Side-chain swaps in a nanobody against a Sinorhizobium BadM/Rrf2 regulator

The target is a BadM/Rrf2 family transcriptional regulator from Sinorhizobium.

Target sequence: MSDTRLARMLHVLVHMHLLGGGETSETIAKMLNTNPVVVRRTMAALKEKGIVRSAGGRSGGWRIAKGADEITVEQVHDALQTGSAFSIALSRDHITCPVEGAVNTFLDQAMADAERALRTRFAGTTIQDLANAFV

Starting nanobody, numbered sequentially: EVQLVESGGGLVQPGGSLRLSCAASDYDVDDYSNGWYRQAPGKGREFVAAILIGGSTNYADSVKGRFTISRDNSKNTVYLQMNSLRAEDTAVYYCAALELGPGDKMYWGQGTQVTVSS

Folding the sequences together gives this model.
């Protein structure tokens, strides 16, 4: 199964920004078709990195903690710790085989190169940039 | 089709008040988050105030304590009460509705001019 957490949290952050920076766990849960407990856990990961803060109160509200132009897709990705976007399983059938070692080295390098390119694109895009498509 | 029509703009002296109205059609204001945005000449459109589906409100720091957003479900209308107006509040004010869920869409009115001038 693919991990959709990055896309879902970018969606939430754009909505929060467009609506003045605040949202409740209940409303976010409706956005994500999930429950408030899952929302609080995921938002806690963003809070640990200073992307959101809890707003207090009985509803369990959340607010964006810094400017939308200061929140990059890379920062959200890293806060969620979703892992590499590219995951090609390496064979371990014959650990001492020179051909298997060479193939695995090539695949490792190719995945690393792709990951660097993806992270560069993520670092260049902010929540404000994504929100601008709606204005 | 969702339609939003703003009214209530005009010329007012500093310290004065205006009430903007946003009449909505083809949707219930309860099903959307509703907001007011403004655009001054030569600047980008900026957030002013929002009223969320659950009734919570958000305000830009520059208008807190002076502006109040509300809605009247029986008239399907969103309001912005603007008090203690300042010259820097001069802008075209837009009402907006944001659909929650898949295929998110932001609907805009045509805007109403507010001018604060002595």
């Amino acid at each position: 199964m693919s991990d959709t957490r990055l896309a879902r949290m970018l969606h939430v952050l754009v909505h929060m920004h467009l609506l003045g920076g605040g949202e409740t766990s209940e409303t976010i849960a409706k956005m994500l078709n999930t429950n408030p407990v899952v929302v609080r856990r995921t938002m806690a990961a963003l809070k640990e990195k200073g992307i959101v803060r809890s707003a207090g109160g009985r509803s369990g509200g959340w607010r964006i903690a810094k400017g939308a132009d200061e929140i990059t897709v890379e920062q959200v990705h890293d806060a969620l710790q979703t892992g590499s976007a590219f995951s090609i399983a390496l064979s371990r059938d014959h650990i001492t085989c020179p051909v298997e070692g060479a193939v695995n080295t090539f695949l490792d390098q190719a995945m690393a190169d792709a990951e660097r390119a993806l992270r560069t694109r993520f670092a260049g895009t902010t929540i404000q940039d994504l929100a601008n498509a709606f204005v | 089709e969702v339609q939003l029509v703003e009214s209530g703009g005009g010329l007012v002296q500093p310290g004065g008040s205006l009430r903007l109205s946003c009449a909505a059609s083809d949707y219930d204001v309860d099903d959307y988050s509703n907001g007011w945005y403004r655009q001054a000449p030569g600047k980008g459109r900026e957030f002013v105030a929002a009223i969320l589906i659950g009734g919570s409100t958000n305000y830009a720091d520059s208008v807190k304590g002076r502006f109040t957003i509300s809605r009247d479900n029986s008239k399907n209308t969103v309001y912005l009460q603007m008090n203690s107006l300042r010259a820097e509040d001069t802008a075209v004010y837009y009402c907006a509705a944001l659909e929650l869920g898949p295929g998110d869409k932001m609907y805009w009115g045509q805007g109403t001019q507010v001018t604060v001038s002595s």

All structures and binding effects here are computed, and only experiments could confirm them.

The first variant is Leu52→Glu/Gly101→Met. In the starting nanobody, Leu52 of CDR2 rests against target Leu19 and Glu23, and Gly101 of CDR3 grazes target His11. The variant comes out behind in the prediction, so the starting design remains the baseline. It has no reliable modelled position on the target, leaving its contacts unknown. An acid beside target Leu19 and Glu23 plausibly trades hydrophobic contact for charge repulsion, though losing the flexible glycine could also matter.

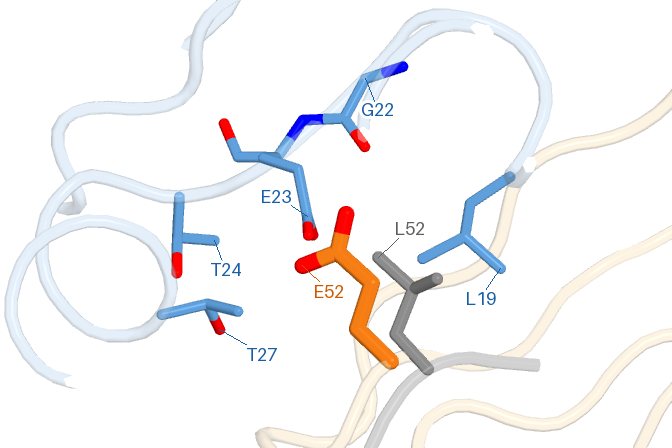
Leu52→Glu near target Leu19, Glu23 and Thr27, with the old side chain in gray, the new one in orange and target residues in blue. Only one of the repeated predictions is pictured each time, with dashes for its possible hydrogen bonds; the discussion ignores those that don't recur across predictions.

Ser33→Gly/Ile53→Leu/Ser56→Leu changes a CDR1 serine that touches target Leu19 and two CDR2 residues with no consistent contact. This combination comes out ahead in the prediction and becomes the baseline. Leu56 now lies against target Glu23, Leu53 brushes target Thr27 and Lys30, and Gly33 hardly reaches Leu19. Elsewhere, binder Asp31 forms a salt bridge with target Lys30, Tyr37 meets target Val135, and Leu100 shifts its packing from target Met31 to Thr27, while Asp104 stops packing against target His15. The added surface of Leu56 may help, but its share cannot be separated from the rest.

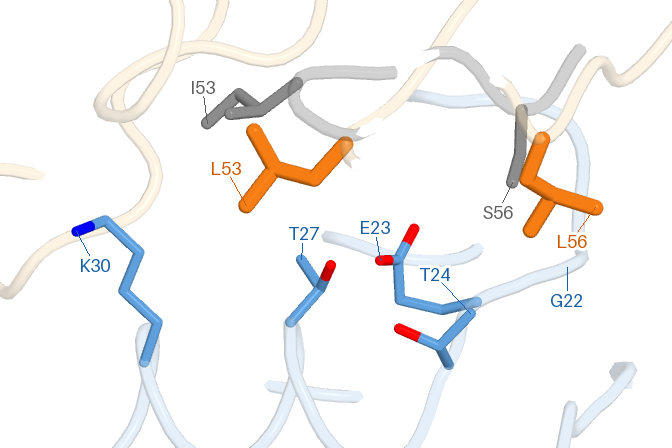
Ser56→Leu and Ile53→Leu beside target Glu23, Thr24, Thr27 and Lys30.

In Leu53→Ile/Glu99→Asp/Asp104→Glu, the most engaged of the old residues is Asp104 of CDR3, which hydrogen-bonds to target His11 and His15. Glu99 only skims His15, as Leu53 does target Thr27 and Lys30. The prediction puts the variant far behind the baseline. Glu104 keeps the bond to His11 but loses the one to His15, Ile53 and Asp99 make no steady contact, and the salt bridge from binder Asp31 disappears. Both acid swaps preserve charge, which suggests that side-chain reach matters near these histidines.

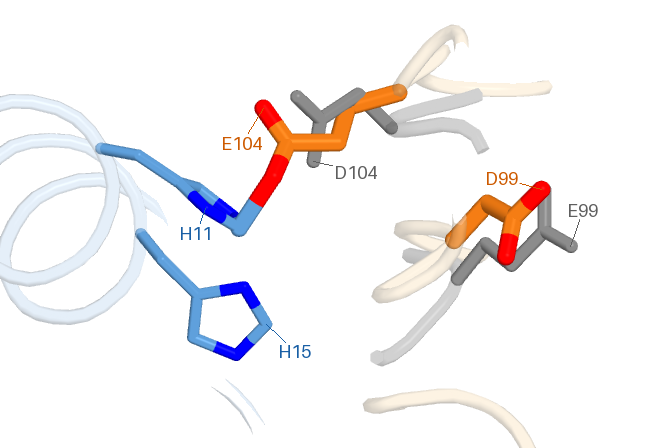
Asp104→Glu and Glu99→Asp with target His11 and His15.

Leu52→Ala/Leu100→Ile shortens the residue lying on target Leu19 and Glu23 and reshapes a CDR3 leucine that touches target Thr27 and shares a backbone hydrogen bond with target Met31. The predicted result is about level, and the baseline is kept. Ala52 retains only a faint contact with Glu23, while Ile100 settles against target Lys30 and Met31. Either position 52 does not need the full bulk of leucine, or the two swaps offset each other.

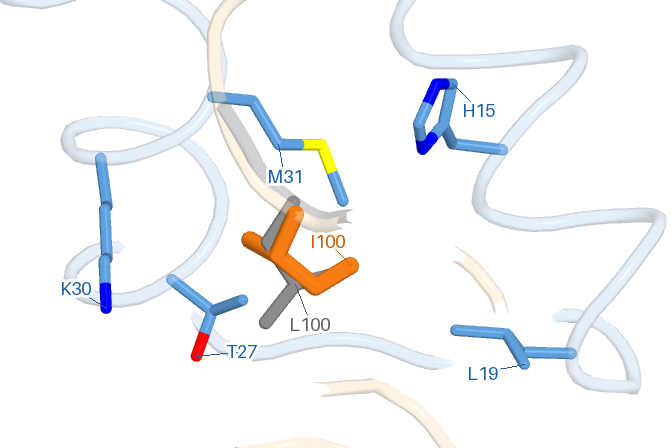
Leu100→Ile near target Thr27, Lys30 and Met31.

Asp104→Gln/Met106→Ile replaces the acid bonded to target His11 and His15, along with a CDR3 methionine in light contact with target Phe134. The pair falls far behind in the prediction. Gln104 bonds to His11 but not His15, and Ile106 sits more fully against Phe134. Contact with target Val135 passes from binder Tyr37 to Trp108. As with Glu104, losing His15 is a plausible cost, although the branched isoleucine may also suit the loop poorly.

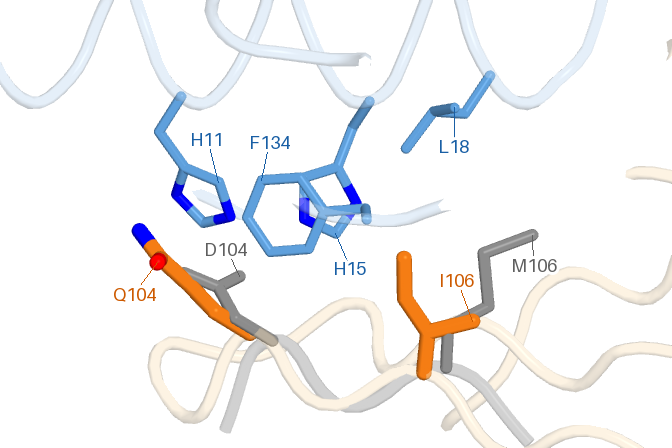
Asp104→Gln and Met106→Ile with target His11, His15, Leu18 and Phe134.

Asp30→Pro/Leu52→Ile/Leu98→Arg alters all three CDRs. Binder Asp30 grazes target Lys30, Leu52 touches target Leu19 and Glu23, and Leu98 nestles among target His15, Leu18 and Leu19. This variant comes out far behind the baseline in the prediction, and no dependable complex emerges. Arginine would bring a long, charged side chain into a largely hydrophobic patch, making it a likely cause, but proline could also distort CDR1.

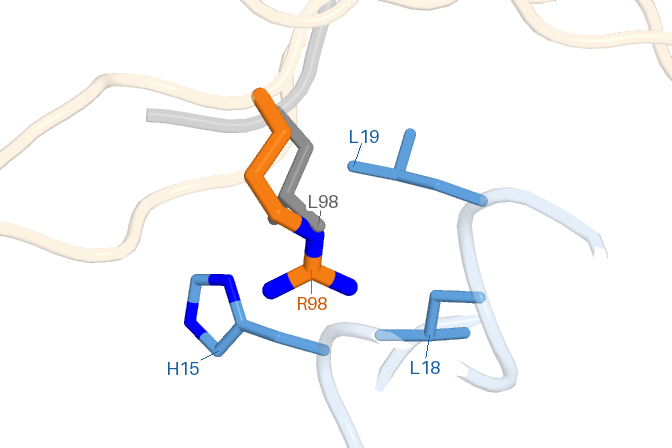
Leu98→Arg, laid onto the baseline's pose, with target His15, Leu18 and Leu19.

Asp30→Phe/Leu52→Ile/Met106→Gln again changes the binder residues near target Lys30 and on target Leu19 and Glu23, this time with the methionine that brushes target Phe134. In the prediction it trails by a wide margin. Its placement is too uncertain for contacts to explain the result. An exposed aromatic ring at 30 or a polar amide beside Phe134 could be unfavorable. Ile52 is shared with the previous variant, but neither tests it alone.

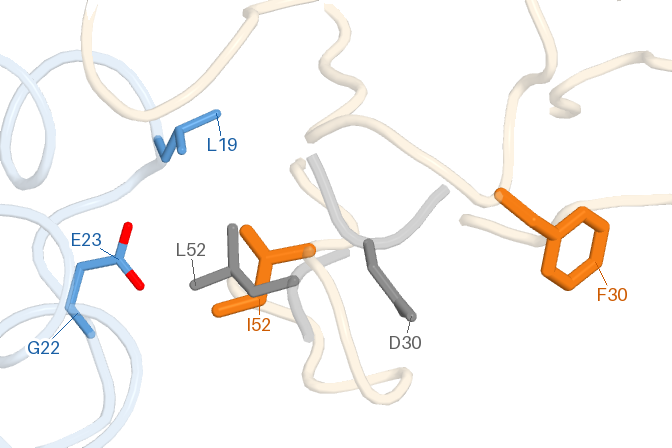
Leu52→Ile and Asp30→Phe, with target Leu19, Gly22 and Glu23.

Leu52→Val/Asp104→Met trims the side chain on target Leu19 and Glu23 and removes the acid that bonds to target His11 and His15. The prediction places this variant ahead, and both swaps enter the baseline. Val52 keeps the same partners as leucine. Met104 gives up the hydrogen bonds and lies across target His11, Val14, His15 and Phe134. This broader nonpolar contact probably outweighs the lost bonds, and unlike Glu104 or Gln104, methionine stays engaged with His15. Valine may contribute too.

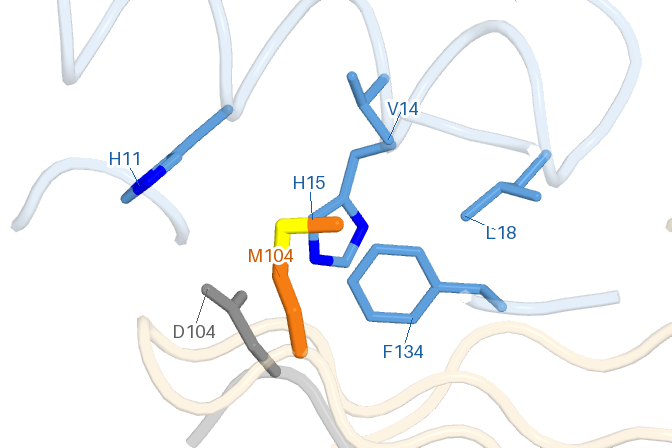
Asp104→Met among target His11, Val14, His15, Leu18 and Phe134.

Val52→Ile/Leu53→Met/Leu100→Trp acts on the valine at target Leu19 and Glu23, the leucine skimming target Thr27 and Lys30, and the CDR3 leucine resting on Thr27. It comes out behind in the prediction. Ile52 keeps valine's contacts, Met53 leans on Lys30, and Trp100 reaches target Met31 as well as Thr27. The contacts do not explain the setback, but they show that touching more of the target need not improve predicted binding.

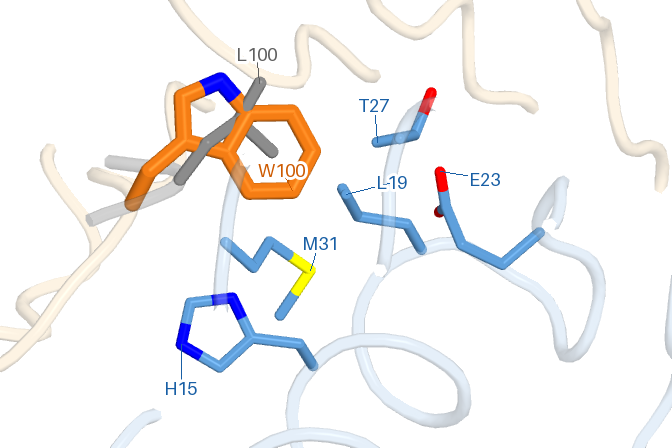
Leu100→Trp with target His15, Leu19, Glu23, Thr27 and Met31.

Asp31→Tyr/Val52→Phe/Leu100→Arg enlarges three binder residues. In the current baseline, Asp31 only grazes target Lys30, Val52 meets target Leu19 and Glu23, and Leu100 meets target Thr27. The variant lands far behind in the prediction and cannot be placed on the target with confidence. Phenylalanine may crowd a site that accommodates valine or leucine, though either of the other swaps could share responsibility.

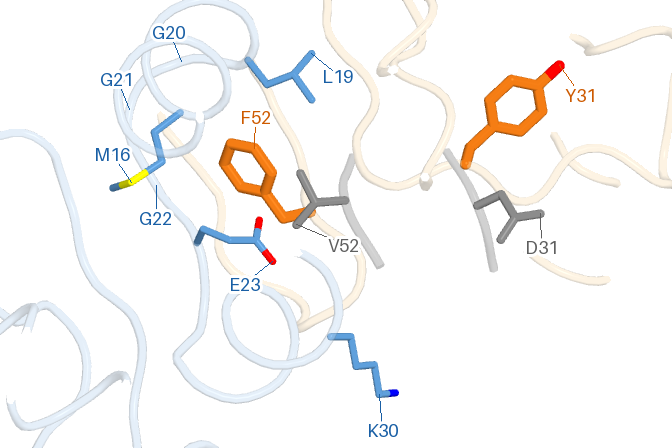
Val52→Phe and Asp31→Tyr near target Leu19, Gly20, Gly22, Glu23 and Lys30.

Leu100→His/Met106→Tyr puts rings in place of the CDR3 side chains touching target Thr27 and Phe134, respectively. The prediction leaves it far behind the baseline. His100 still touches Thr27, and Tyr106 contacts target Leu18 as well as Phe134, while binder Tyr37 loses target Val135. These modest changes do not readily account for so large a drop. A rigid tyrosine might disturb the nearby framework contact, or histidine might be partly buried without a bonding partner.

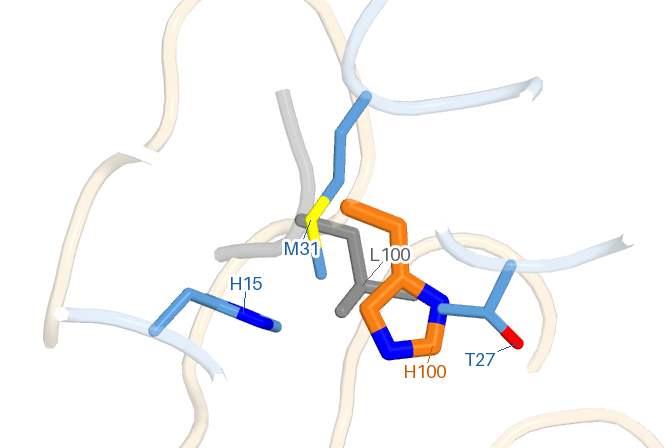
Leu100→His beside target His15, Thr27 and Met31.

Asp31→Lys/Leu100→Tyr reverses the charge of a CDR1 residue at the fringe of target Lys30 and replaces the leucine on target Thr27. This pair comes out ahead in the prediction and is carried forward as the baseline. Tyr100 spreads over target His15, Leu19, Glu23, Thr27 and Met31 and hydrogen-bonds to Glu23. Binder Asn58 also gains contact with Leu19, whereas Lys31 has no steady partner. Tyrosine is the likelier source of the gain, since it offers both a ring for packing and a hydroxyl for bonding, but an effect of the charge reversal cannot be excluded.

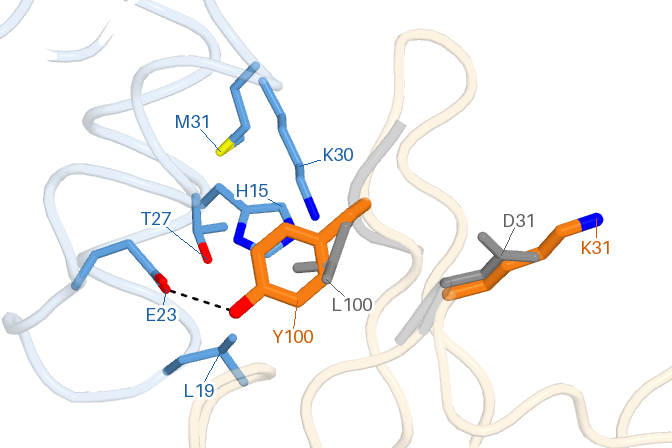
Leu100→Tyr and Asp31→Lys with target His15, Leu19, Glu23, Thr27, Lys30 and Met31.

In Leu56→Ile/Leu98→Gly/Pro102→Asn, the old Leu56 lies along target Gly22 and Thr24, Leu98 contacts target His15, Leu18 and Leu19, and Pro102 of CDR3 just reaches target His11. The variant drops far behind in the prediction. Ile56 touches target Glu23 and Thr24, Gly98 keeps only a trace of contact with His15, and Asn102 has no steady partner. Binder Asn58 loses its packing against Leu19, and new backbone hydrogen bonds from binder Asp30 to target Lys30 and from Leu53 to target Thr27 do not compensate. A cavity at 98 is the most plausible cause, consistent with the Arg98 result, although removing proline may also loosen the loop.

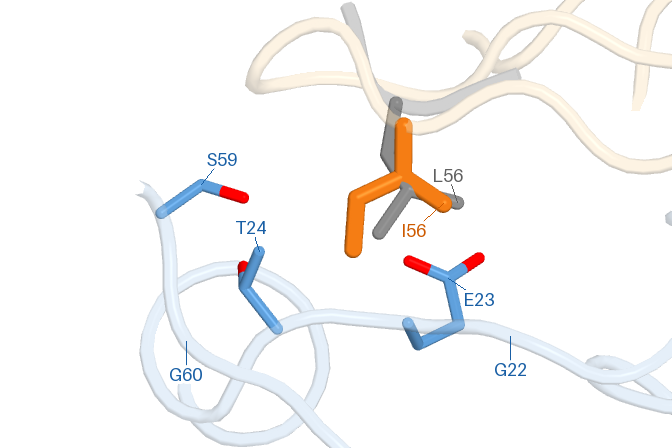
Leu56→Ile near target Gly22, Glu23 and Thr24.

Tyr100→Leu/Met104→Asp restores two starting residues. Tyr100 spans the target surface from His15 to Met31 and bonds to Glu23, while Met104 covers target His11, Val14, His15 and Phe134. The reversion comes out behind in the prediction. Leu100 touches only Met31, and Asp104 bonds to His15 and touches Phe134, while binder Leu53 settles onto target Thr27. This supports the value of Tyr100 and Met104 as a pair, probably through their wider coverage, without showing how much each provides.

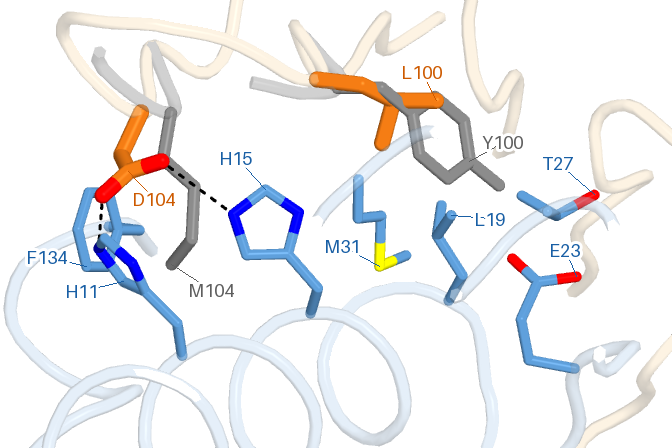
Tyr100→Leu and Met104→Asp with target His11, His15, Glu23, Met31 and Phe134.

Tyr100→Phe/Pro102→Ala removes the hydroxyl from the ring bonded to target Glu23 and replaces the proline that brushes target His11. The prediction has it behind, so the baseline stands. Phe100 lies against target Lys30 and Met31, losing the hydrogen bond and the contacts with target His15, Leu19, Glu23 and Thr27. Ala102 makes no consistent contact. The hydroxyl appears to hold the ring in place, though a more flexible loop could add to the loss.

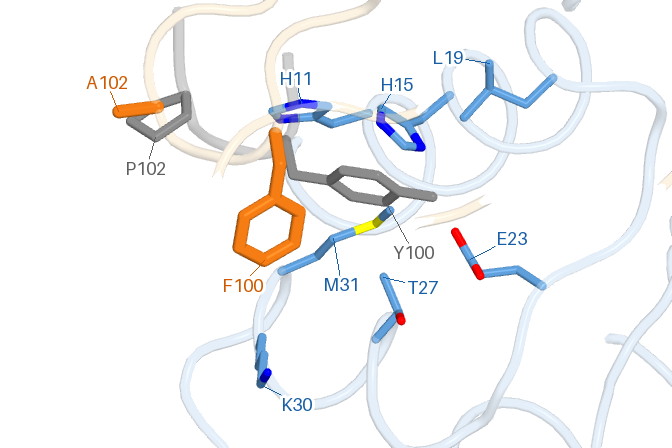
Tyr100→Phe and Pro102→Ala with target His11, His15, Glu23, Lys30 and Met31.

The best design overall carries Asp31→Lys/Ser33→Gly/Leu52→Val/Ile53→Leu/Ser56→Leu/Leu100→Tyr/Asp104→Met. It comes out far ahead of the starting nanobody in the prediction, and its interface is modelled with confidence.

Final sequence: EVQLVESGGGLVQPGGSLRLSCAASDYDVDKYGNGWYRQAPGKGREFVAAIVLGGLTNYADSVKGRFTISRDNSKNTVYLQMNSLRAEDTAVYYCAALEYGPGMKMYWGQGTQVTVSS

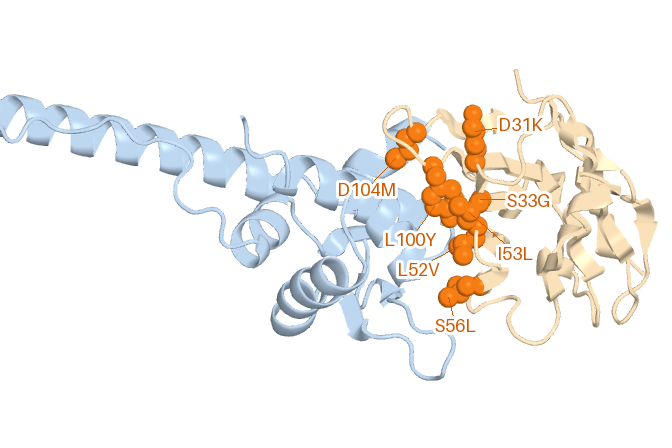
The whole final complex, with the target in pale blue, the binder in pale orange and side chains that differ from the start as orange spheres.

The predictions favor a binder that covers the target's helical face at His11, Val14, His15, Leu18 and Leu19 with well-fitted, mostly nonpolar side chains. In CDR3 that means leucine at 98, tyrosine at 100 with its bond to target Glu23, and flexible methionines at 104 and 106 reaching target Phe134. In CDR2 they favor a compact aliphatic residue such as valine at 52, with leucine at 56 along the target loop at Gly22 and Thr24. Several binder residues that were never varied also carry the modelled interface. Asn58 bonds to target Arg63 and the backbone of Leu19 and Gly22, Tyr37 bonds to the backbone of target Leu18, Phe47 and Ala50 rest on target Leu19, and Arg45 meets target Val135.

Because every variant combines swaps, the evidence against any single one is indirect. The predictions lean against charge or a cavity at binder position 98, an acid or a large ring at 52, polar residues at 104 that lose target His15, and replacing Met106. At 100 they do not reward bulk or aromatic character alone, and favor a ring that can both pack against the target and hydrogen-bond to it.